The target is the Holliday junction resolvase RecU from Bacillales.

Target sequence: MARRFYKRRPEASGQAFEDLIDSTNLQYKNGEVALIHKRPTPIKALKTQGNRVLSGVFEKKSTVDYDGIYRGKALYFEAKNTQSETSFPLANIEVHQLEHFETAEKHGALCFVLIRFEKKGTIFYVPFSFIQKCRKRAKEGGRKSIAYNEFLEHCPEVPVTLRANIDYLLFVDREIEGETA

Starting minibinder: MKRLVERLFRNPDRAIRDVVRELRRQPRLVTPRQVRIIERALRRLARDLARGGRPRARAIALRFQERLGRALGGDIRALVGFYWAVFQAARRAR

Backbone model:
């Protein structure tokens, strides 16, 4: 007999990862560690009633989903969830996200992606510089994806710690310390 | 943590030595006293894994992480150094 529970869609799986990040960001706020939040989806309001939007249209995104401040450093990042056990397609990172990261880095921000391999139970901290290396490879005729073993080789896995459920700021700390070395 | 645990099952002395070596490359993050605290905690982790085996490895590793955080007094710099050293040790052992 088939299992009888809600079948998760890809976006529903991504929502579970985003909920974990939101709870982690709340832990950072409550612990006075950092102020980091998910940007709301932009909507142009067409009709309102007091503080309620009765109708509106979605606007194109021009930024990334998460931003904040930590130790005086601006952070921008995305969260990506995949059902794959073997690879992550580069196309899963949208052009507007890449453009925002490129601009933000020029102004001194730290940019990264949190990538969850759901079936593996792993979350990687993926610096934007690693993404750019893989994109250059694809532009030069190489593969258009990042193999799971490449994440194991080049990207640290995000741990659970006393301060946060997925403590990705540990690796932001590492990057900040590397800048002062 | 999965790769550190696997390495501790195969050769605990080498796994710990490699992490300690990587810790010592990060004096701005981890003091010599903290390196000793981490090394002691890793040796306890290795013993607990040897007794509990693979079925209990996940629970043992989670308890280790909680104990380590407390032993370091919640020092974020030392924790950064530890997790980075674990990653580097595993990467260089490939």

Every structure and every change in binding described here is predicted, not measured.

## Variant 1

Problem: Does V80I help or hurt?

Solution: It is predicted to hurt. Val80, in binder helix 5, rests against the target's Leu170, Asp173 and Arg174. With isoleucine, the binder cannot be placed reliably, perhaps because the extra methyl group fits awkwardly. The starting design remains the current lead.

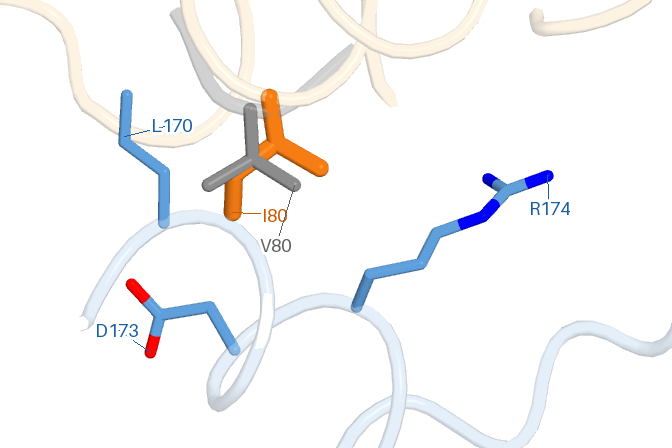
V80I beside target Leu170, Asp173 and Arg174, with the old side chain gray, the new one orange and target residues blue. In every panel, a dashed line is a polar contact in that particular model; only those that persist from model to model count as bonds in the text.

## Variant 2

Problem: Would R94V be a step backward for this binder?

Solution: No, the prediction is more like standing still. The binder's terminal Arg94 forms a salt bridge with target Glu153, while valine finds no lasting partner. That bridge appears dispensable, though the current lead keeps arginine.

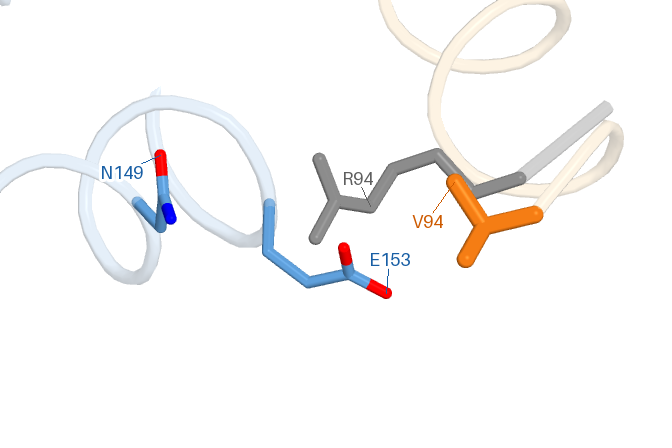
R94V with target Asn149 and Glu153.

## Variant 3

Problem: What happens to binding in the I76R variant?

Solution: It likely goes up sharply, making this the current lead. Ile76 in binder helix 5 leans on target Arg163, and arginine puts like charges together there, which does not explain the gain. Changes elsewhere may contribute: binder Lys2 gains a hydrogen bond to the backbone of target Gly121, and binder Trp84 reaches target Pro156.

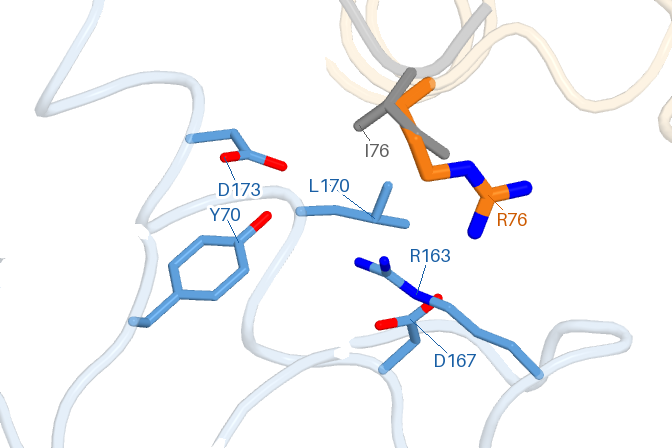
I76R among target Tyr70, Arg163, Asp167, Leu170 and Asp173.

## Variant 4

Problem: Does L62Y help or hurt?

Solution: Neither, by prediction. Leu62 in binder helix 4 only grazes target Val160. The larger tyrosine settles against it, but the added contact seems to bring little, and leucine stays.

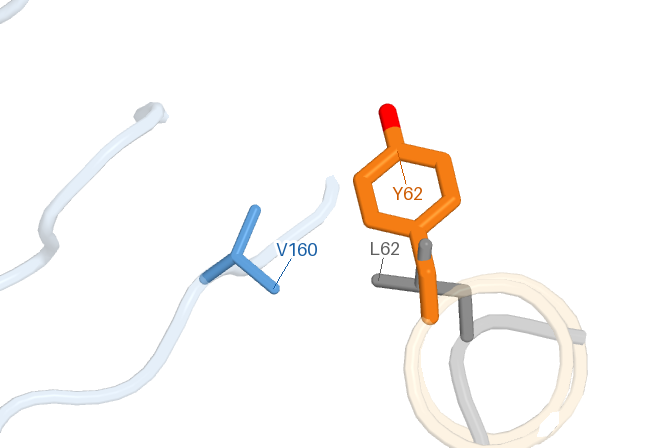
L62Y beside target Val160.

## Variant 5

Problem: With Arg76 in the binder, would V80I be a step backward?

Solution: Yes, predicted binding worsens, so valine stays. Isoleucine meets the same target residues, Leu170, Asp173 and Arg174, leaving no evident reason for the decline.

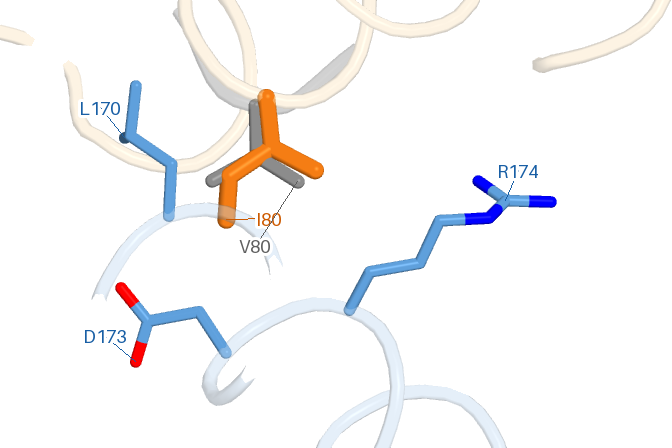
V80I with target Leu170, Asp173 and Arg174.

## Variant 6

Problem: What happens to binding in the L29I variant?

Solution: It likely goes down. Leu29, in a binder loop, lies against target Glu177, whereas isoleucine merely brushes target Arg174. Branching nearer the backbone may spoil the fit. Although binder Arg76 gains a salt bridge to target Asp167, the variant is dropped.

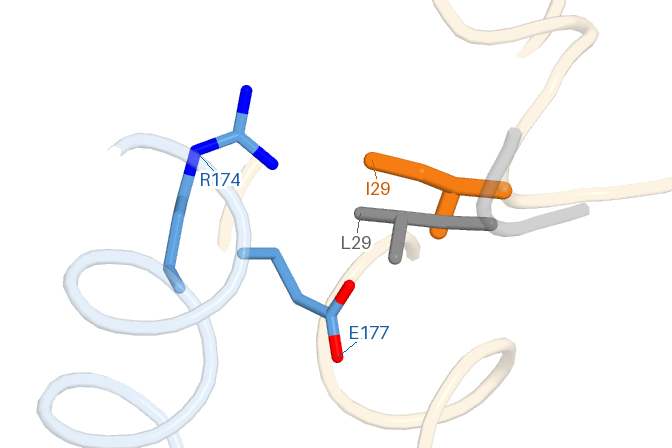
L29I near target Arg174 and Glu177.

## Variant 7

Problem: Does R94E help or hurt?

Solution: It is expected to hurt and is not kept. Binder Arg94 touches target Leu152 and pairs with Glu153. Glutamate holds neither, and binder Arg91 also loses its bridge to Glu153. Since valine is tolerated here, the likely trouble is a negative charge near the target's own.

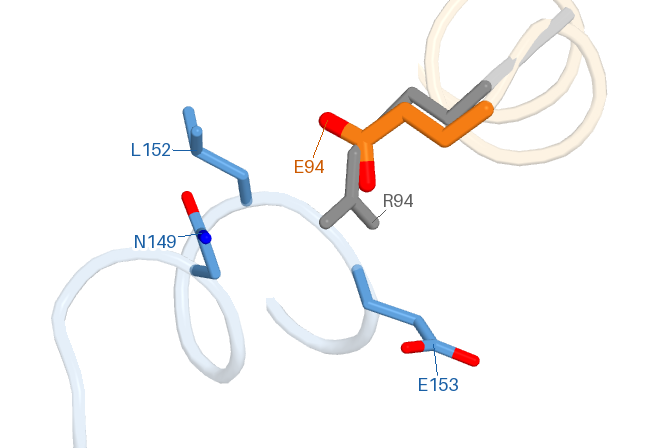
R94E with target Asn149, Leu152 and Glu153.

## Variant 8

Problem: Would R91L be a step backward for this binder?

Solution: Yes, modelled binding worsens greatly. Arg91 in binder helix 5 lies along target Glu153 and forms a salt bridge with it. Leucine cannot pair with a charge, which may be why no convincing bound arrangement emerges. Arginine stays.

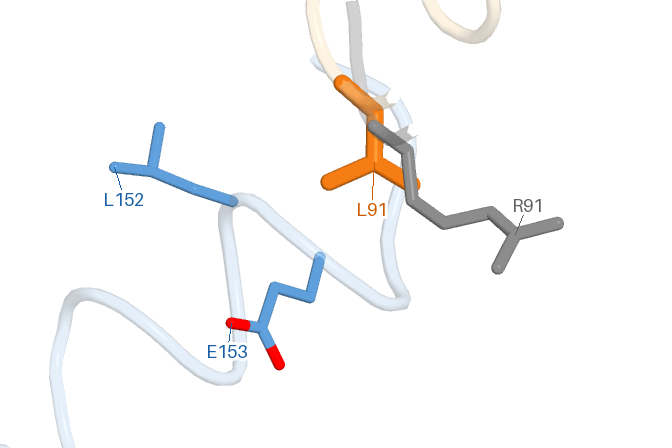
R91L beside target Leu152 and Glu153.

## Variant 9

Problem: What happens to binding in the R91K variant?

Solution: It likely goes down, and the current lead stands. Lysine still touches target Glu153 but forms no salt bridge, and binder Phe87 and Arg94 lose their contacts with that residue too. Positive charge alone seems insufficient; arginine's longer reach and broad guanidinium group probably matter.

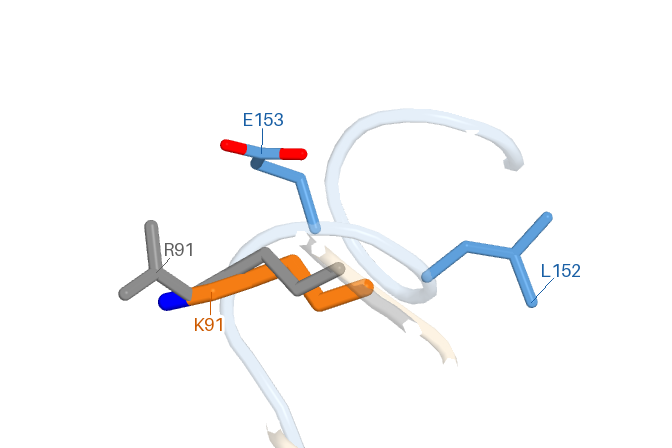
R91K beside target Leu152 and Glu153.

## Variant 10

Problem: Does E66D help or hurt?

Solution: Neither, as computed, so it is not adopted. Like Glu66 in binder helix 4, the shorter aspartate rests on target Leu162. Binder Gln65 loses its hydrogen bond to the backbone of target Val160, apparently at little cost.

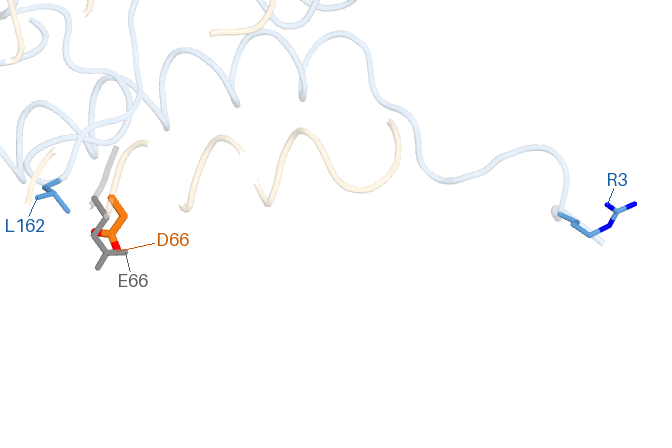
E66D with the target's Arg3 and Leu162.

## Variant 11

Problem: Would E66R + F87M be a step backward?

Solution: Yes, predicted binding worsens severely, and both are discarded. In the current lead, Glu66 touches target Leu162, while Phe87 in helix 5 covers target Glu153, His154, Cys155 and Pro156. The variant has no dependable placement. Losing the flat aromatic ring is a plausible cause, but the two effects cannot be separated.

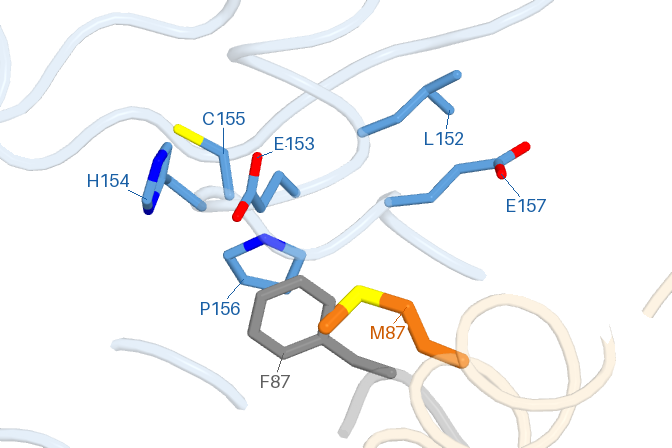
F87M against the target stretch from Leu152 to Glu157.

## Variant 12

Problem: What happens to binding in the L79E variant?

Solution: It likely goes up, and this becomes the current lead. Leu79 in binder helix 5 has no consistent target contact, and glutamate only skims target Leu170. The benefit may be indirect: binder Arg76 gains a salt bridge to target Asp167. That bridge also appears with the unfavorable L29I, however, so it guarantees nothing.

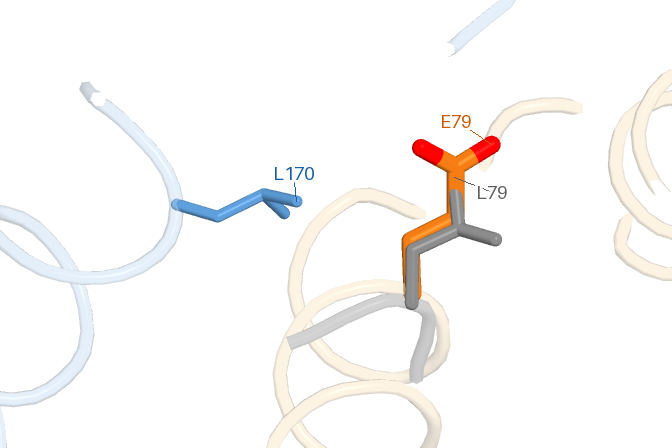
L79E near target Leu170.

## Variant 13

Problem: Does E66M + V80I help or hurt?

Solution: It is predicted to help, and both replacements enter the current lead. Where binder Glu66 meets only target Leu162, the flexible, nonpolar methionine spreads over Val160, Thr161 and Leu162. Binder Ile80 keeps valine's partners. Elsewhere, binder Gln26 gains a hydrogen bond to target Arg174, while binder Leu29 and Tyr83 lose some packing. Because V80I alone fares poorly earlier, methionine may supply the gain, but no variant isolates it.

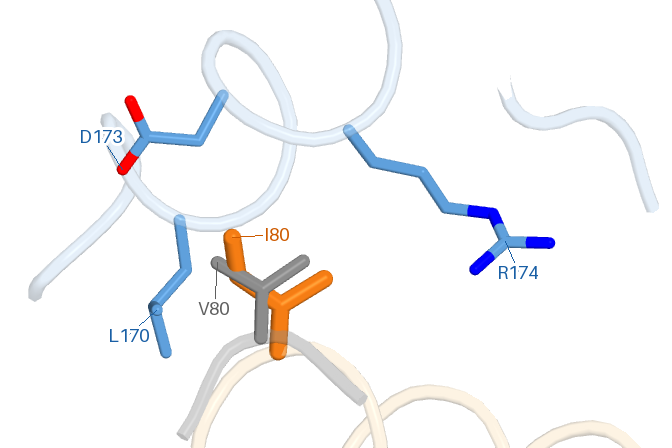
V80I among target Leu170, Asp173 and Arg174.

## Variant 14

Problem: Would K2P be a step backward for this binder?

Solution: No, expected binding holds about level. Lys2 in binder helix 1 hydrogen-bonds to the backbone of target Lys120, while proline makes only glancing contact with target Gly121 and Glu157. The bond seems to matter little, but lysine is retained.

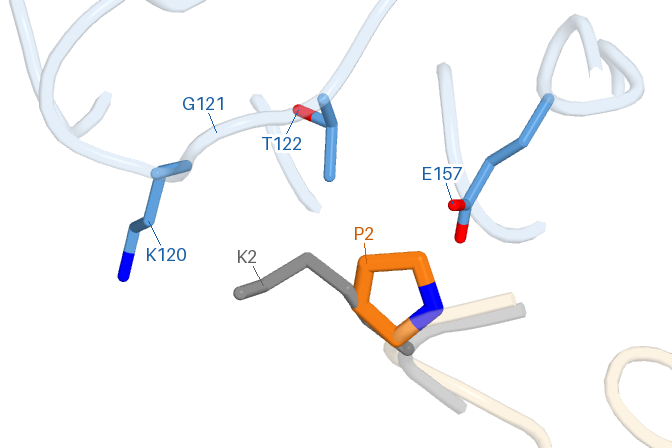
K2P near target Lys120, Gly121, Thr122 and Glu157.

## Variant 15

Problem: What happens to binding in the Q65E + M66E variant?

Solution: It likely falls steeply, so neither is kept. Binder Gln65 hydrogen-bonds to the backbone of target Val160; glutamate, lacking the amide donor, hardly reaches Pro159 and Val160. Binder Met66's broad contact shrinks to a faint touch on target Leu162, and binder Ile80 loses target Leu170. Adjacent negative charges probably suit this largely nonpolar loop poorly, though each one's share is unknown.

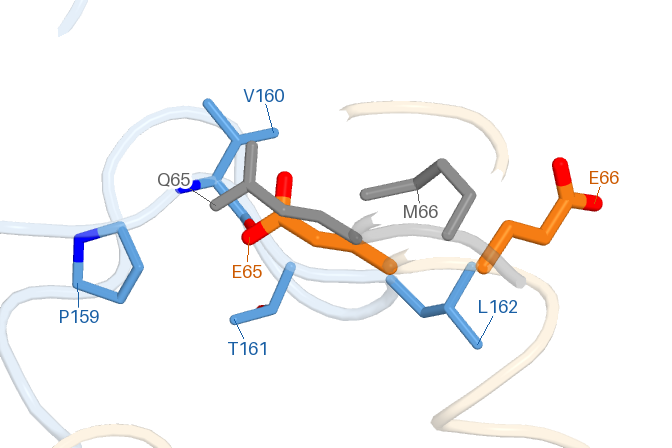
Q65E + M66E along target Pro159, Val160, Thr161 and Leu162.

## Variant 16

Problem: Does R25A help or hurt?

Solution: Neither, in the prediction. Arg25 in binder helix 2 makes no persistent target contact, nor does alanine, which probably explains the indifference. The current lead is unchanged.

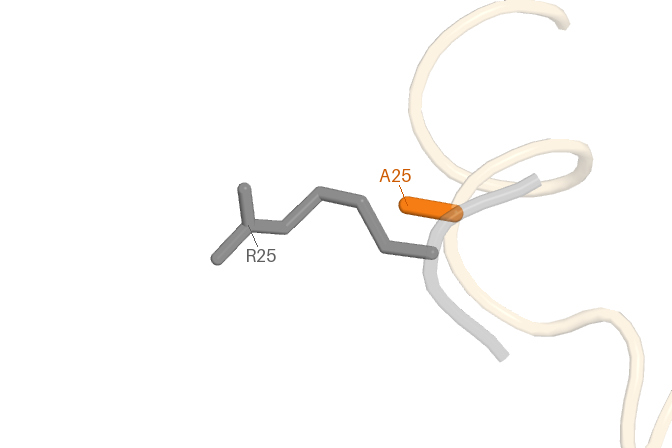
R25A, with no target residue close enough to show.

## Variant 17

Problem: Would L62A + R91K be a step backward?

Solution: Yes, computed binding worsens, and the pair is set aside. Unlike leucine, binder Ala62 falls short of target Val160, although binder Gln65 now rests against it. Binder Lys91 again touches target Glu153 without arginine's salt bridge. R91K is unfavorable alone and could account for the decline; alanine's part is uncertain.

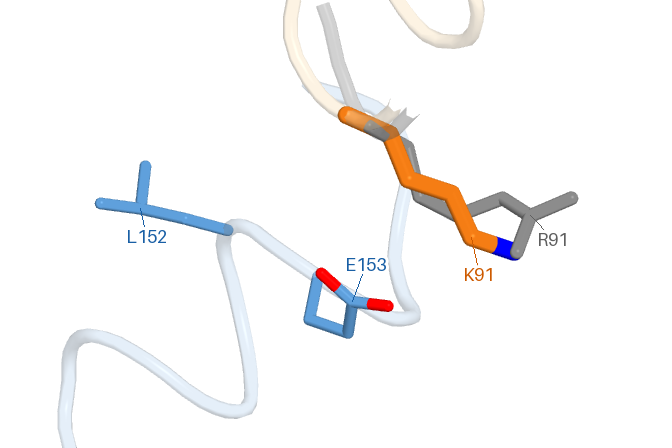
R91K with target Leu152 and Glu153.

## The final design

The best design is variant 13, which carries I76R + L79E + E66M + V80I and is predicted to bind far better than the start, with a confidently modelled interface.

Final sequence: MKRLVERLFRNPDRAIRDVVRELRRQPRLVTPRQVRIIERALRRLARDLARGGRPRARAIALRFQMRLGRALGGDRRAEIGFYWAVFQAARRAR

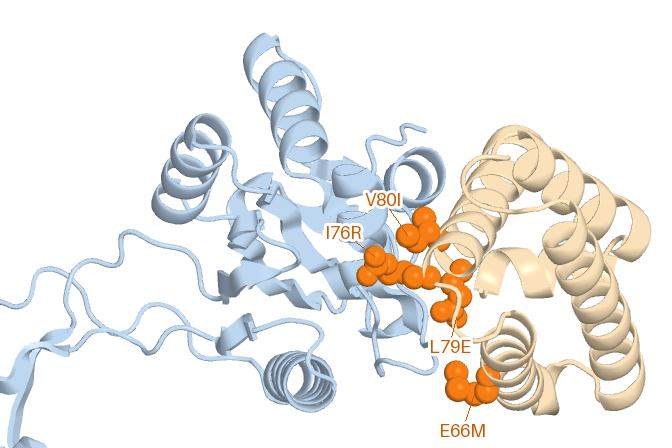
The final complex, with the target pale blue, the binder pale orange and side chains that differ from the start as orange spheres.

## What this target wants

The predictions favor an interface built around binder helix 5. Its Ile80, Tyr83, Trp84 and Phe87 supply nonpolar and aromatic surface to a target patch including Pro156, Pro159, Leu170 and Phe171. Binder position 91 wants arginine to pair with target Glu153. Arginine is also favored at binder position 76, where it ends up bridging to target Asp173, as is glutamate at 79, although the reasons are less clear.

From binder helix 4, the predictions favor Gln65 and Met66 together, offering a hydrogen bond and nonpolar cover to the target loop from Val160 to Leu162. Binder positions 2 and 25 tolerate the replacements tried.

In the binder, the predictions argue against replacing Arg91, even with lysine, and against glutamate at 94 or at both 65 and 66. They also disfavor isoleucine at 29 and the pair E66R + F87M. Isoleucine at 80 is favored only in the company of Met66; as a lone replacement, it loses to valine.